Side-chain choices for a minibinder against a NodB homology domain

The binder covered a mostly helical surface near the start of the target sequence, a NodB homology domain-containing protein from Actinomycetes. One helix offered alanines, threonines, leucines, a tyrosine and a glutamine. A second set small and aliphatic side chains among an aspartate and two arginines, and loops bordered the patch.

Target sequence: MTFDDGPAAPETATLLTYLAQYNARATFFTVGQNVAAHPDLVRAEARAGHEVGNHSWSHPDLTKLTSEQVAYQLNRTSAAIKAATGKVPTLFRPPYGAVNSTVRGATKLSPVLWTLDTEDWKYPDAAKVAQSVIGKVKRNDVVLMHDIHPTSVAAVPQILRTLTADGYHFVTVSHLRATM

Starting binder, 94 residues: MKEEAIKILKKLIKKYKKNKKASKLLKEALKMVKEADEDDVEMRKPQPGVIGISATVDGKTYPFFLFFDNDDLPLDFVSMINDDGKVLKVVVVN

Co-folded model of the target and the binder:
């Protein structure tokens, strides 16, 4: 599972508790402004064995920026993640999934999109969010969710419980790529 | 496990005494651990930087999760979940 737009208090801390309860690993694509506001939550993500990726500084559509502006967005965020965790991220997810040759050329970070979009931001109901994953997921899916939404976080226990019972393992994006 | 859990919780309560919300939740954990019988207290490390302490009192179990990388490092947050696995309380220390 992957989680965009965080960290957010208390939502990200609640999510980390659920991941620990089910011994699941995830990837967090963090917004630099939010990393700066909650560096302790980003440290907790990394310490618990999750992967921390870059989701720009202020969440703009990167394809509408110059190469220099793209580099600013990504480099500032990577610096904030390093300050919080001691590790430089290797992955980024472009806001809105928007990537082009200018964006790719402005960074050495590897882009990560998704194979299953929960559209969790649309749904006010944790059960509907949980079913959007459980009813659709396949092996090696990269699931997109957002840990800034309480209903998205509230869906996670049912997702983890049901899919663990079905034989799924929850790993980081880098781990998934290494085993594919 | 009970004596070790009490030691960790007392140390954290002393360290975070000025954070009223965090110290209150840690004191709740300590009370539950002290009330439980020794074999009703469990400690585990489900992930790096995470310690889970659970205490069973009157047939009801209250797990607490402490997020830090060892006993002496800054606590990032503490959480409590119910026996249904839902988070009841979260206190972000900073």
């Amino acid at each position: 599972m992957t989680f965009d737009d965080g960290p957010a208090a208390p939502e990200t801390a609640t999510l980390l508790t659920y991941l620990a309860q089910y011994n699941a690993r995830a990837t967090f694509f963090t917004v630099g402004q939010n990393v700066a506001a909650h560096p302790d939550l980003v440290r907790a993500e990394a310490r618990a064995g999750h992967e921390v990726g870059n989701h720009s500084w202020s969440h703009p559509d990167l394809t509408k920026l110059t190469s220099e502006q793209v580099a600013y967005q990504l480099n500032r965020t990577s610096a904030a993640i390093k300050a919080a965790t001691g590790k430089v991220p290797t992955l980024f997810r472009p806001p809105y999934g928007a990537v082009n040759s200018t964006v790719r050329g402005a960074t050495k970070l590897s882009p990560v999109l998704w194979t299953l979009d929960t559209e969790d931001w649309k749904y006010p109901d944790a059960a509907k969010v949980a079913q959007s994953v459980i009813g659709k997921v396949k092996r090696n899916d990269v699931v997109l969710m957002h840990d800034i939404h309480p209903t998205s976080v509230a869906a996670v226990p049912q997702i983890l419980r049901t899919l663990t019972a079905d034989g799924y393992h929850f790993v980081t994006v880098s781990h998934l790529r290494a085993t594919m | 496990m009970k004596e070790e859990a009490i030691k960790i919780l007392k140390k954290l309560i002393k360290k975070y005494k000025k954070n009223k919300k965090a110290s209150k939740l840690l004191k709740e954990a300590l009370k539950m651990v002290k009330e439980a019988d020794e074999d009703d207290v469990e400690m585990r490390k489900p992930q790096p930087g995470v310690i889970g302490i659970s205490a069973t009192v009157d047939g009801k179990t209250y797990p607490f999760f402490l997020f830090f990388d060892n006993d002496d490092l800054p606590l990032d947050f503490v959480s409590m979940i119910n026996d249904d696995g839902k988070v009841l309380k979260v206190v972000v220390v900073n």

The binder met this surface with its strands and nearby loops. All structures and binding effects described here were predicted by computation, and none was measured. Each variant carried one mutation in the template, meaning the best binder up to that point, and was compared with it.

Variant 1. Ile81Met changed a residue of the binder's fourth strand that rested on target Thr17 and Gln21. The variant ranked far higher and became the template. Methionine kept both contacts and added target Tyr18, while binder Arg44 gained a hydrogen bond to target Gln21 and binder Phe65 met target Ala20 and Gln21. The longer, unbranched side chain probably let the sheet settle better against the helix.

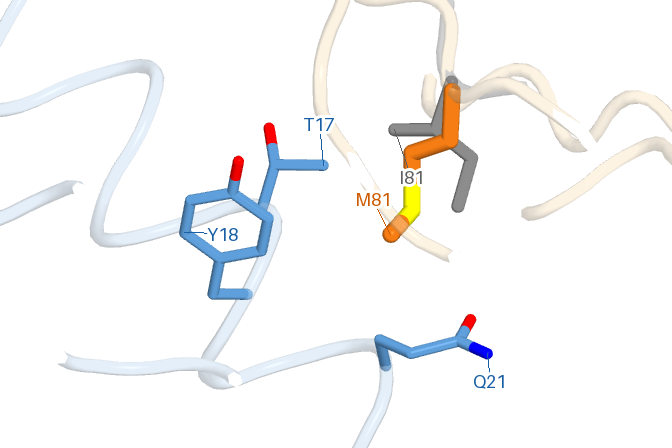
Ile81Met beside target Thr17, Tyr18 and Gln21, with the old side chain gray, the new one orange and target residues blue. Each close-up shows one of several predicted models, with close polar atoms joined by dashes; the discussion ignores those that don't recur across predictions.

Variant 2. Val50Tyr, in the second strand, replaced a valine that grazed target Ala20 and Ala48. It was predicted to be very harmful. The binder could no longer be placed reliably, perhaps because the ring needed more room than the site allowed.

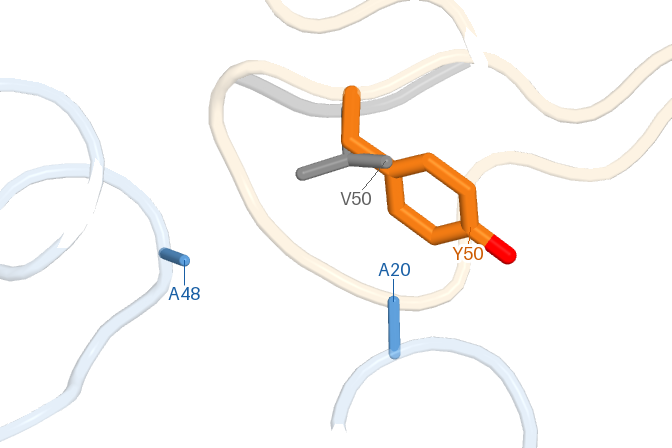
Val50Tyr with target Ala20 and Ala48.

Variant 3. Val92Phe enlarged a fifth-strand residue that, in this template, lightly touched target Ala9 and Ala13. The ranking hardly moved, and valine stayed. The ring lay against target Ala9, Pro10, Ala13 and Leu41, but binder Phe77 lost its contact with that leucine, so gain and loss may have cancelled.

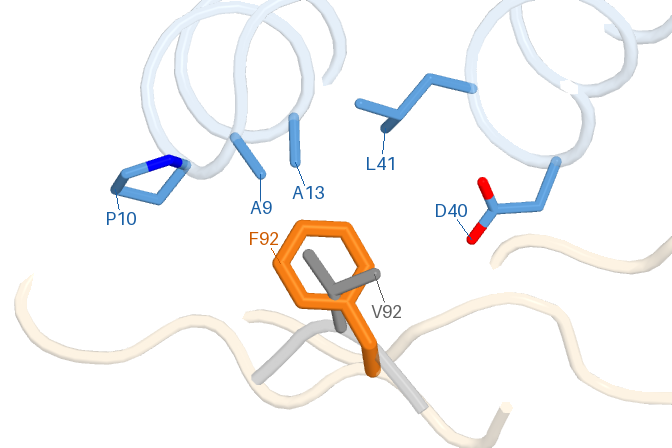
Val92Phe with target Ala9, Pro10, Ala13, Asp40 and Leu41.

Variant 4. Asp69Glu lengthened a loop residue that leaned on target Arg43 and formed a salt bridge with it. The mutation was predicted to be harmless, with no benefit, and was not kept. Glutamate preserved both interactions and added a backbone hydrogen bond to target Arg47. Either acid apparently served.

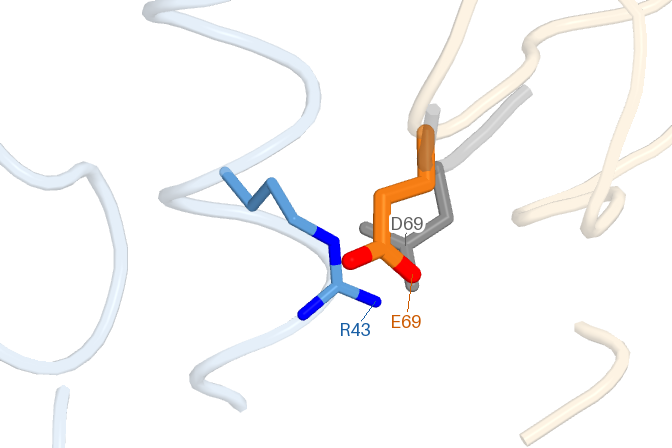
Asp69Glu with target Arg43.

Variant 5. Lys86Tyr altered a loop lysine that only brushed target Tyr18. This variant was far inferior by the score. No dependable binding arrangement emerged, and the lysine's faint contact did not explain so large a loss.

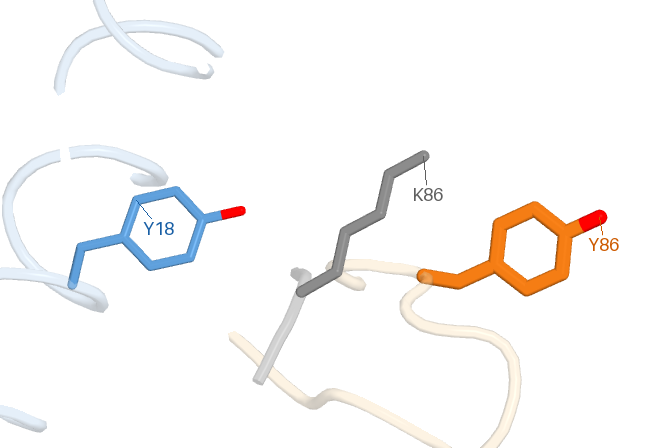
Lys86Tyr near target Tyr18, with the variant overlaid on the earlier design's pose.

Variant 6. Pro46Gly removed a loop proline that sat against target Ala20. It ranked lower. Glycine merely skimmed target Asn23 and Arg25, and binder Gln47 lost its hydrogen bond to the backbone of target Leu19. New contacts from binder Arg44 to the target Gln21 backbone and from binder Val50 to target Ala48 did not compensate. Proline's rigid ring may have held the loop in shape.

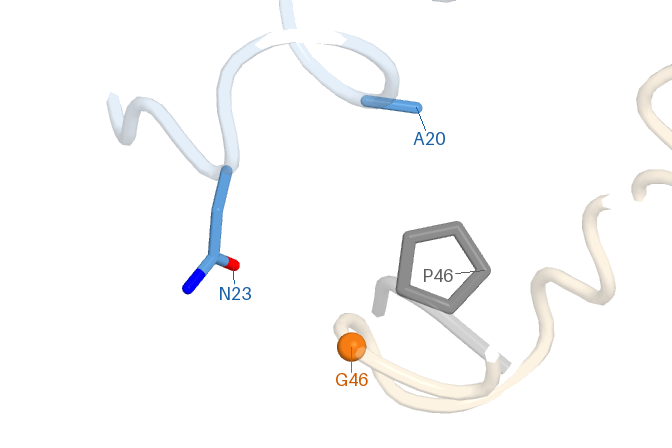
Pro46Gly with target Ala20 and Asn23.

Variant 7. Pro46Asn exchanged the same proline, lying on target Ala20, for a polar residue. The result was inferior by the score. Asparagine met target Asn23 and binder Val50 reached target Ala48, but the Ala20 contact and binder Gln47's bond to target Leu19 vanished again. These shared losses suggested that the absence of proline mattered more than its replacement.

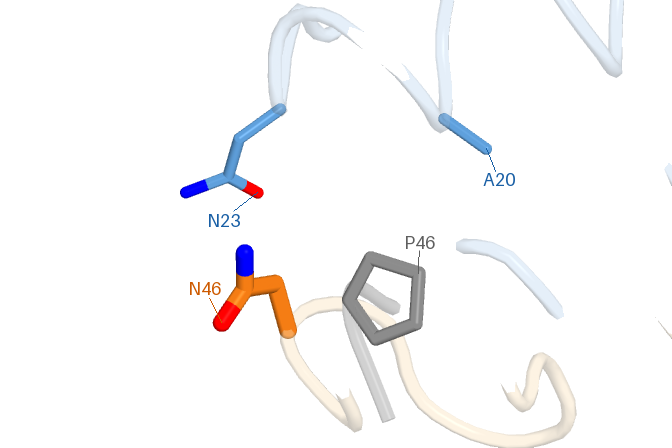
Pro46Asn with target Ala20 and Asn23.

Variant 8. Val87His changed a loop valine that nestled among target Thr14, Thr17 and Tyr18, with a backbone hydrogen bond to the tyrosine. The variant ranked far lower. Histidine held no lasting contact, and binder Leu88 met the two threonines instead. Binder Met81 lost target Thr17, and binder Arg44 lost its bond to target Gln21. The larger, polar ring probably did not fit and shifted the loop.

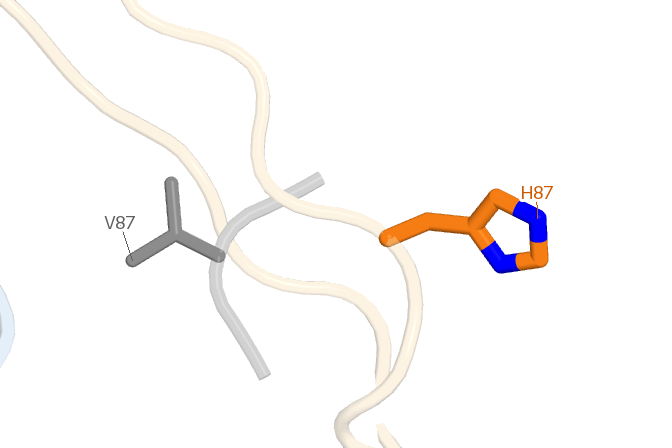
Val87His, with the old binder overlaid on the new pose.

Variant 9. Gly49Asp added an acid at a loop position in faint contact with target Arg47. It was predicted to be very harmful, even though aspartate lay against that arginine and formed a salt bridge. Binder Val50 gained target Ala48, and binder Phe77 traded target Leu41 for Ala44. The loop may have needed a backbone shape that glycine adopts most easily.

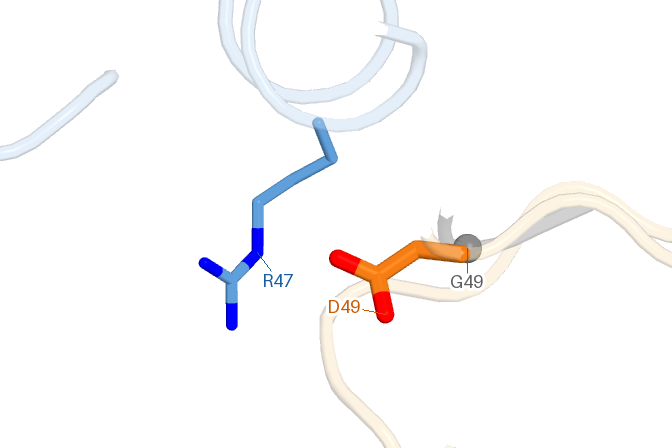
Gly49Asp with target Arg47.

Variant 10. Phe68Leu trimmed a third-strand residue that scarcely reached target Arg47. Superior by the score, this variant became the template, with Met81 retained. Leucine touched the arginine just as lightly, but binder Asp76 now met target Asp40 and binder Val92 met target Leu41. The benefit was probably indirect, through a small adjustment of the sheet.

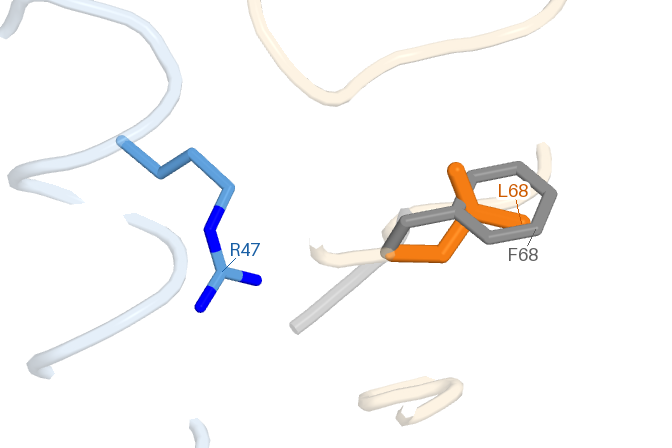
Phe68Leu with target Arg47.

Variant 11. Gly49Asp was made in the new template, where glycine still grazed target Arg47. It again ranked far lower. Aspartate contacted the arginine, now without a salt bridge, while binder Val50 gained target Ala48 and binder Val92 lost target Leu41. The penalty in both templates was consistent with a need for glycine.

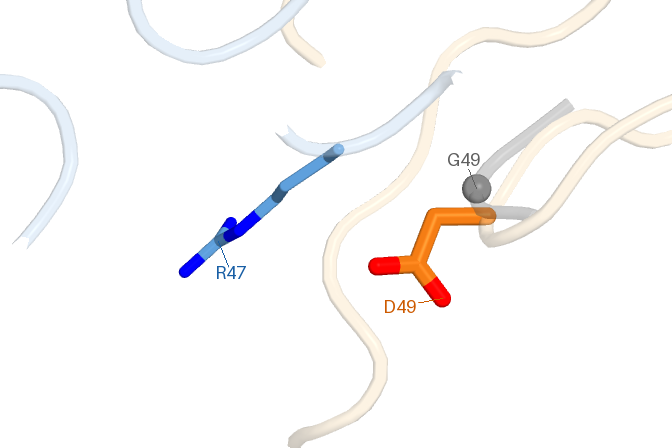
Gly49Asp beside target Arg47.

Variant 12. Ser79Leu replaced a fourth-strand serine that touched target Thr17 and hydrogen-bonded to it. The mutation was predicted to be very harmful, and the binder's placement became uncertain. Leucine lacks the hydroxyl and was probably too bulky for this close approach.

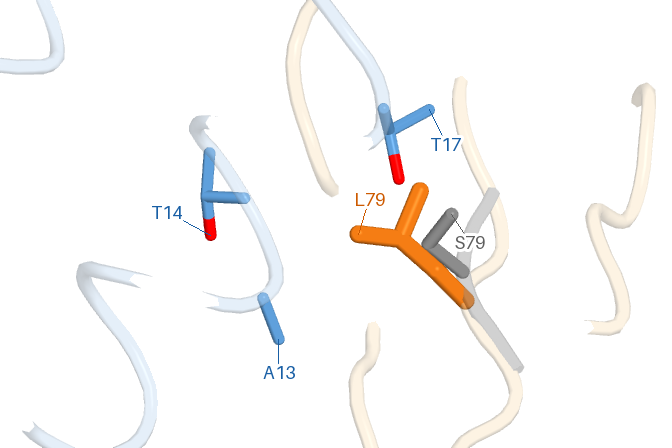
Ser79Leu with target Ala13, Thr14 and Thr17.

Variant 13. Val90Ile added one carbon to a fifth-strand residue resting on target Pro10 and Thr14. It ranked lower. Isoleucine contacted target Ala13 instead, and binder Asp76 parted from target Asp40. Even this small enlargement seemed to disturb the fit.

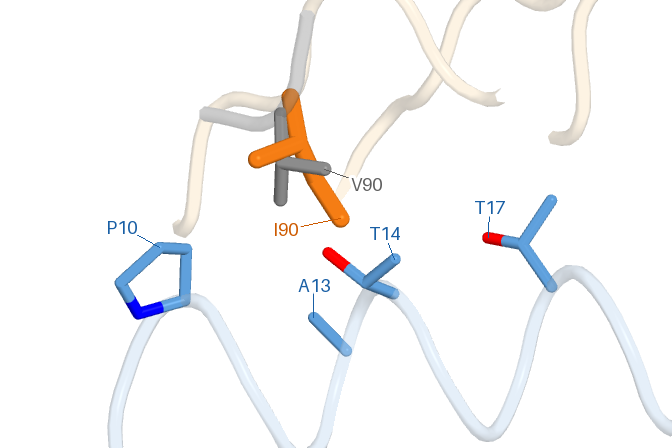
Val90Ile with target Pro10, Ala13, Thr14 and Thr17.

Variant 14. Lys86Arg substituted the loop lysine that brushed target Tyr18. The variant ranked about level with the template and was not carried forward. Arginine hydrogen-bonded to the backbone of target Ala154 and lay against target Pro157, with no evident gain. Beside the tyrosine result, this suggested a preference for a flexible, positive side chain.

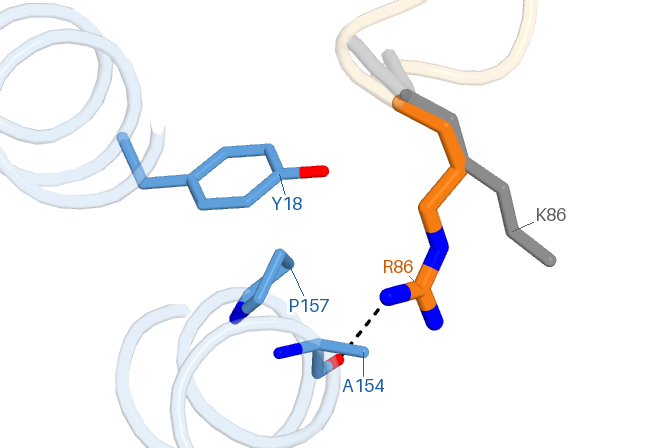
Lys86Arg with target Tyr18, Ala154 and Pro157.

Variant 15. Phe77Tyr put a hydroxyl on a fourth-strand ring seated against target Ala13, Leu16 and Leu41. By the score it was far inferior. Tyrosine kept those neighbours, though binder Asp76 lost contact with target Asp40. The likely cost was burying a polar group in a nonpolar pocket.

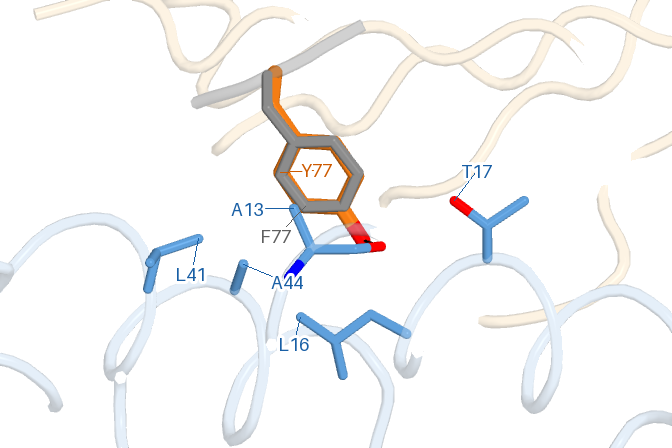
Phe77Tyr with target Ala13, Leu16, Thr17, Leu41 and Ala44.

Variant 16. Asp76Phe replaced a fourth-strand acid that touched target Asp40 and Ala44 and formed salt bridges with target Arg43 and Arg47. It was predicted to be helpful and was kept. The ring spread over target Asp40, Arg43 and Ala44, while binder Asp69 gained contact with target Arg43 and binder Asn70 hydrogen-bonded to target Arg47. Broader packing and relief from the neighbouring negative charge probably outweighed the lost salt bridges.

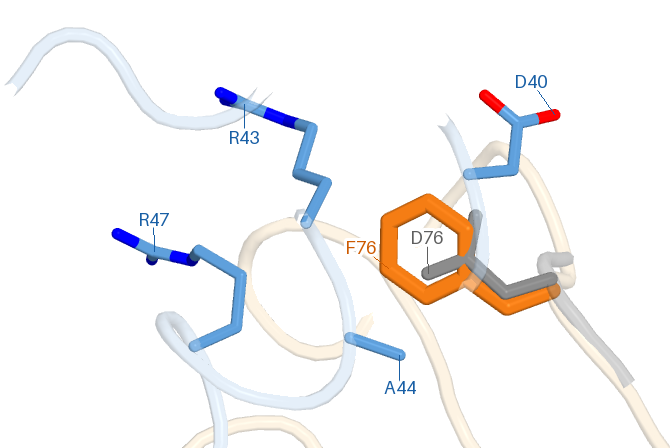
Asp76Phe with target Asp40, Arg43, Ala44 and Arg47.

The best design combined Ile81Met, Phe68Leu and Asp76Phe. It ranked far higher than the starting binder, and its interface was predicted with confidence.

Final binder: MKEEAIKILKKLIKKYKKNKKASKLLKEALKMVKEADEDDVEMRKPQPGVIGISATVDGKTYPFFLFLDNDDLPLFFVSMMNDDGKVLKVVVVN

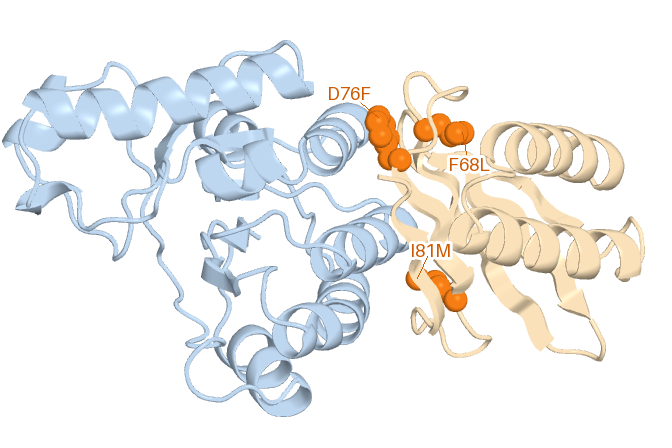
The final complex, with the target pale blue, the binder pale orange and side chains that differ from the start as orange spheres.

For this target, the predictions favored a closely fitted, mostly nonpolar face. Binder Phe65, Phe67, Ser79, Met81 and Val87 surrounded target Thr17, with a small hydrogen-bonding side chain preferred at 79, a long, flexible hydrophobic one at 81 and a compact one at 87. Phenylalanine suited binder position 77, among the target's leucines, and position 76, beside its charged residues, where binder Asp69 and Asn70 supplied polar partners for the arginines. Toward the edges, binder Gln47 bonded to the target backbone, and the preferred binder residues were proline at 46, glycine at 49, leucine at 68, valine at 50 and 90, and lysine or arginine at 86.

The predictions disfavored extra bulk at binder positions 50, 79, 87 and 90, tyrosine at 77 or 86, and replacement of the loop's proline or glycine. An added contact, even a salt bridge, was not enough on its own to improve predicted binding.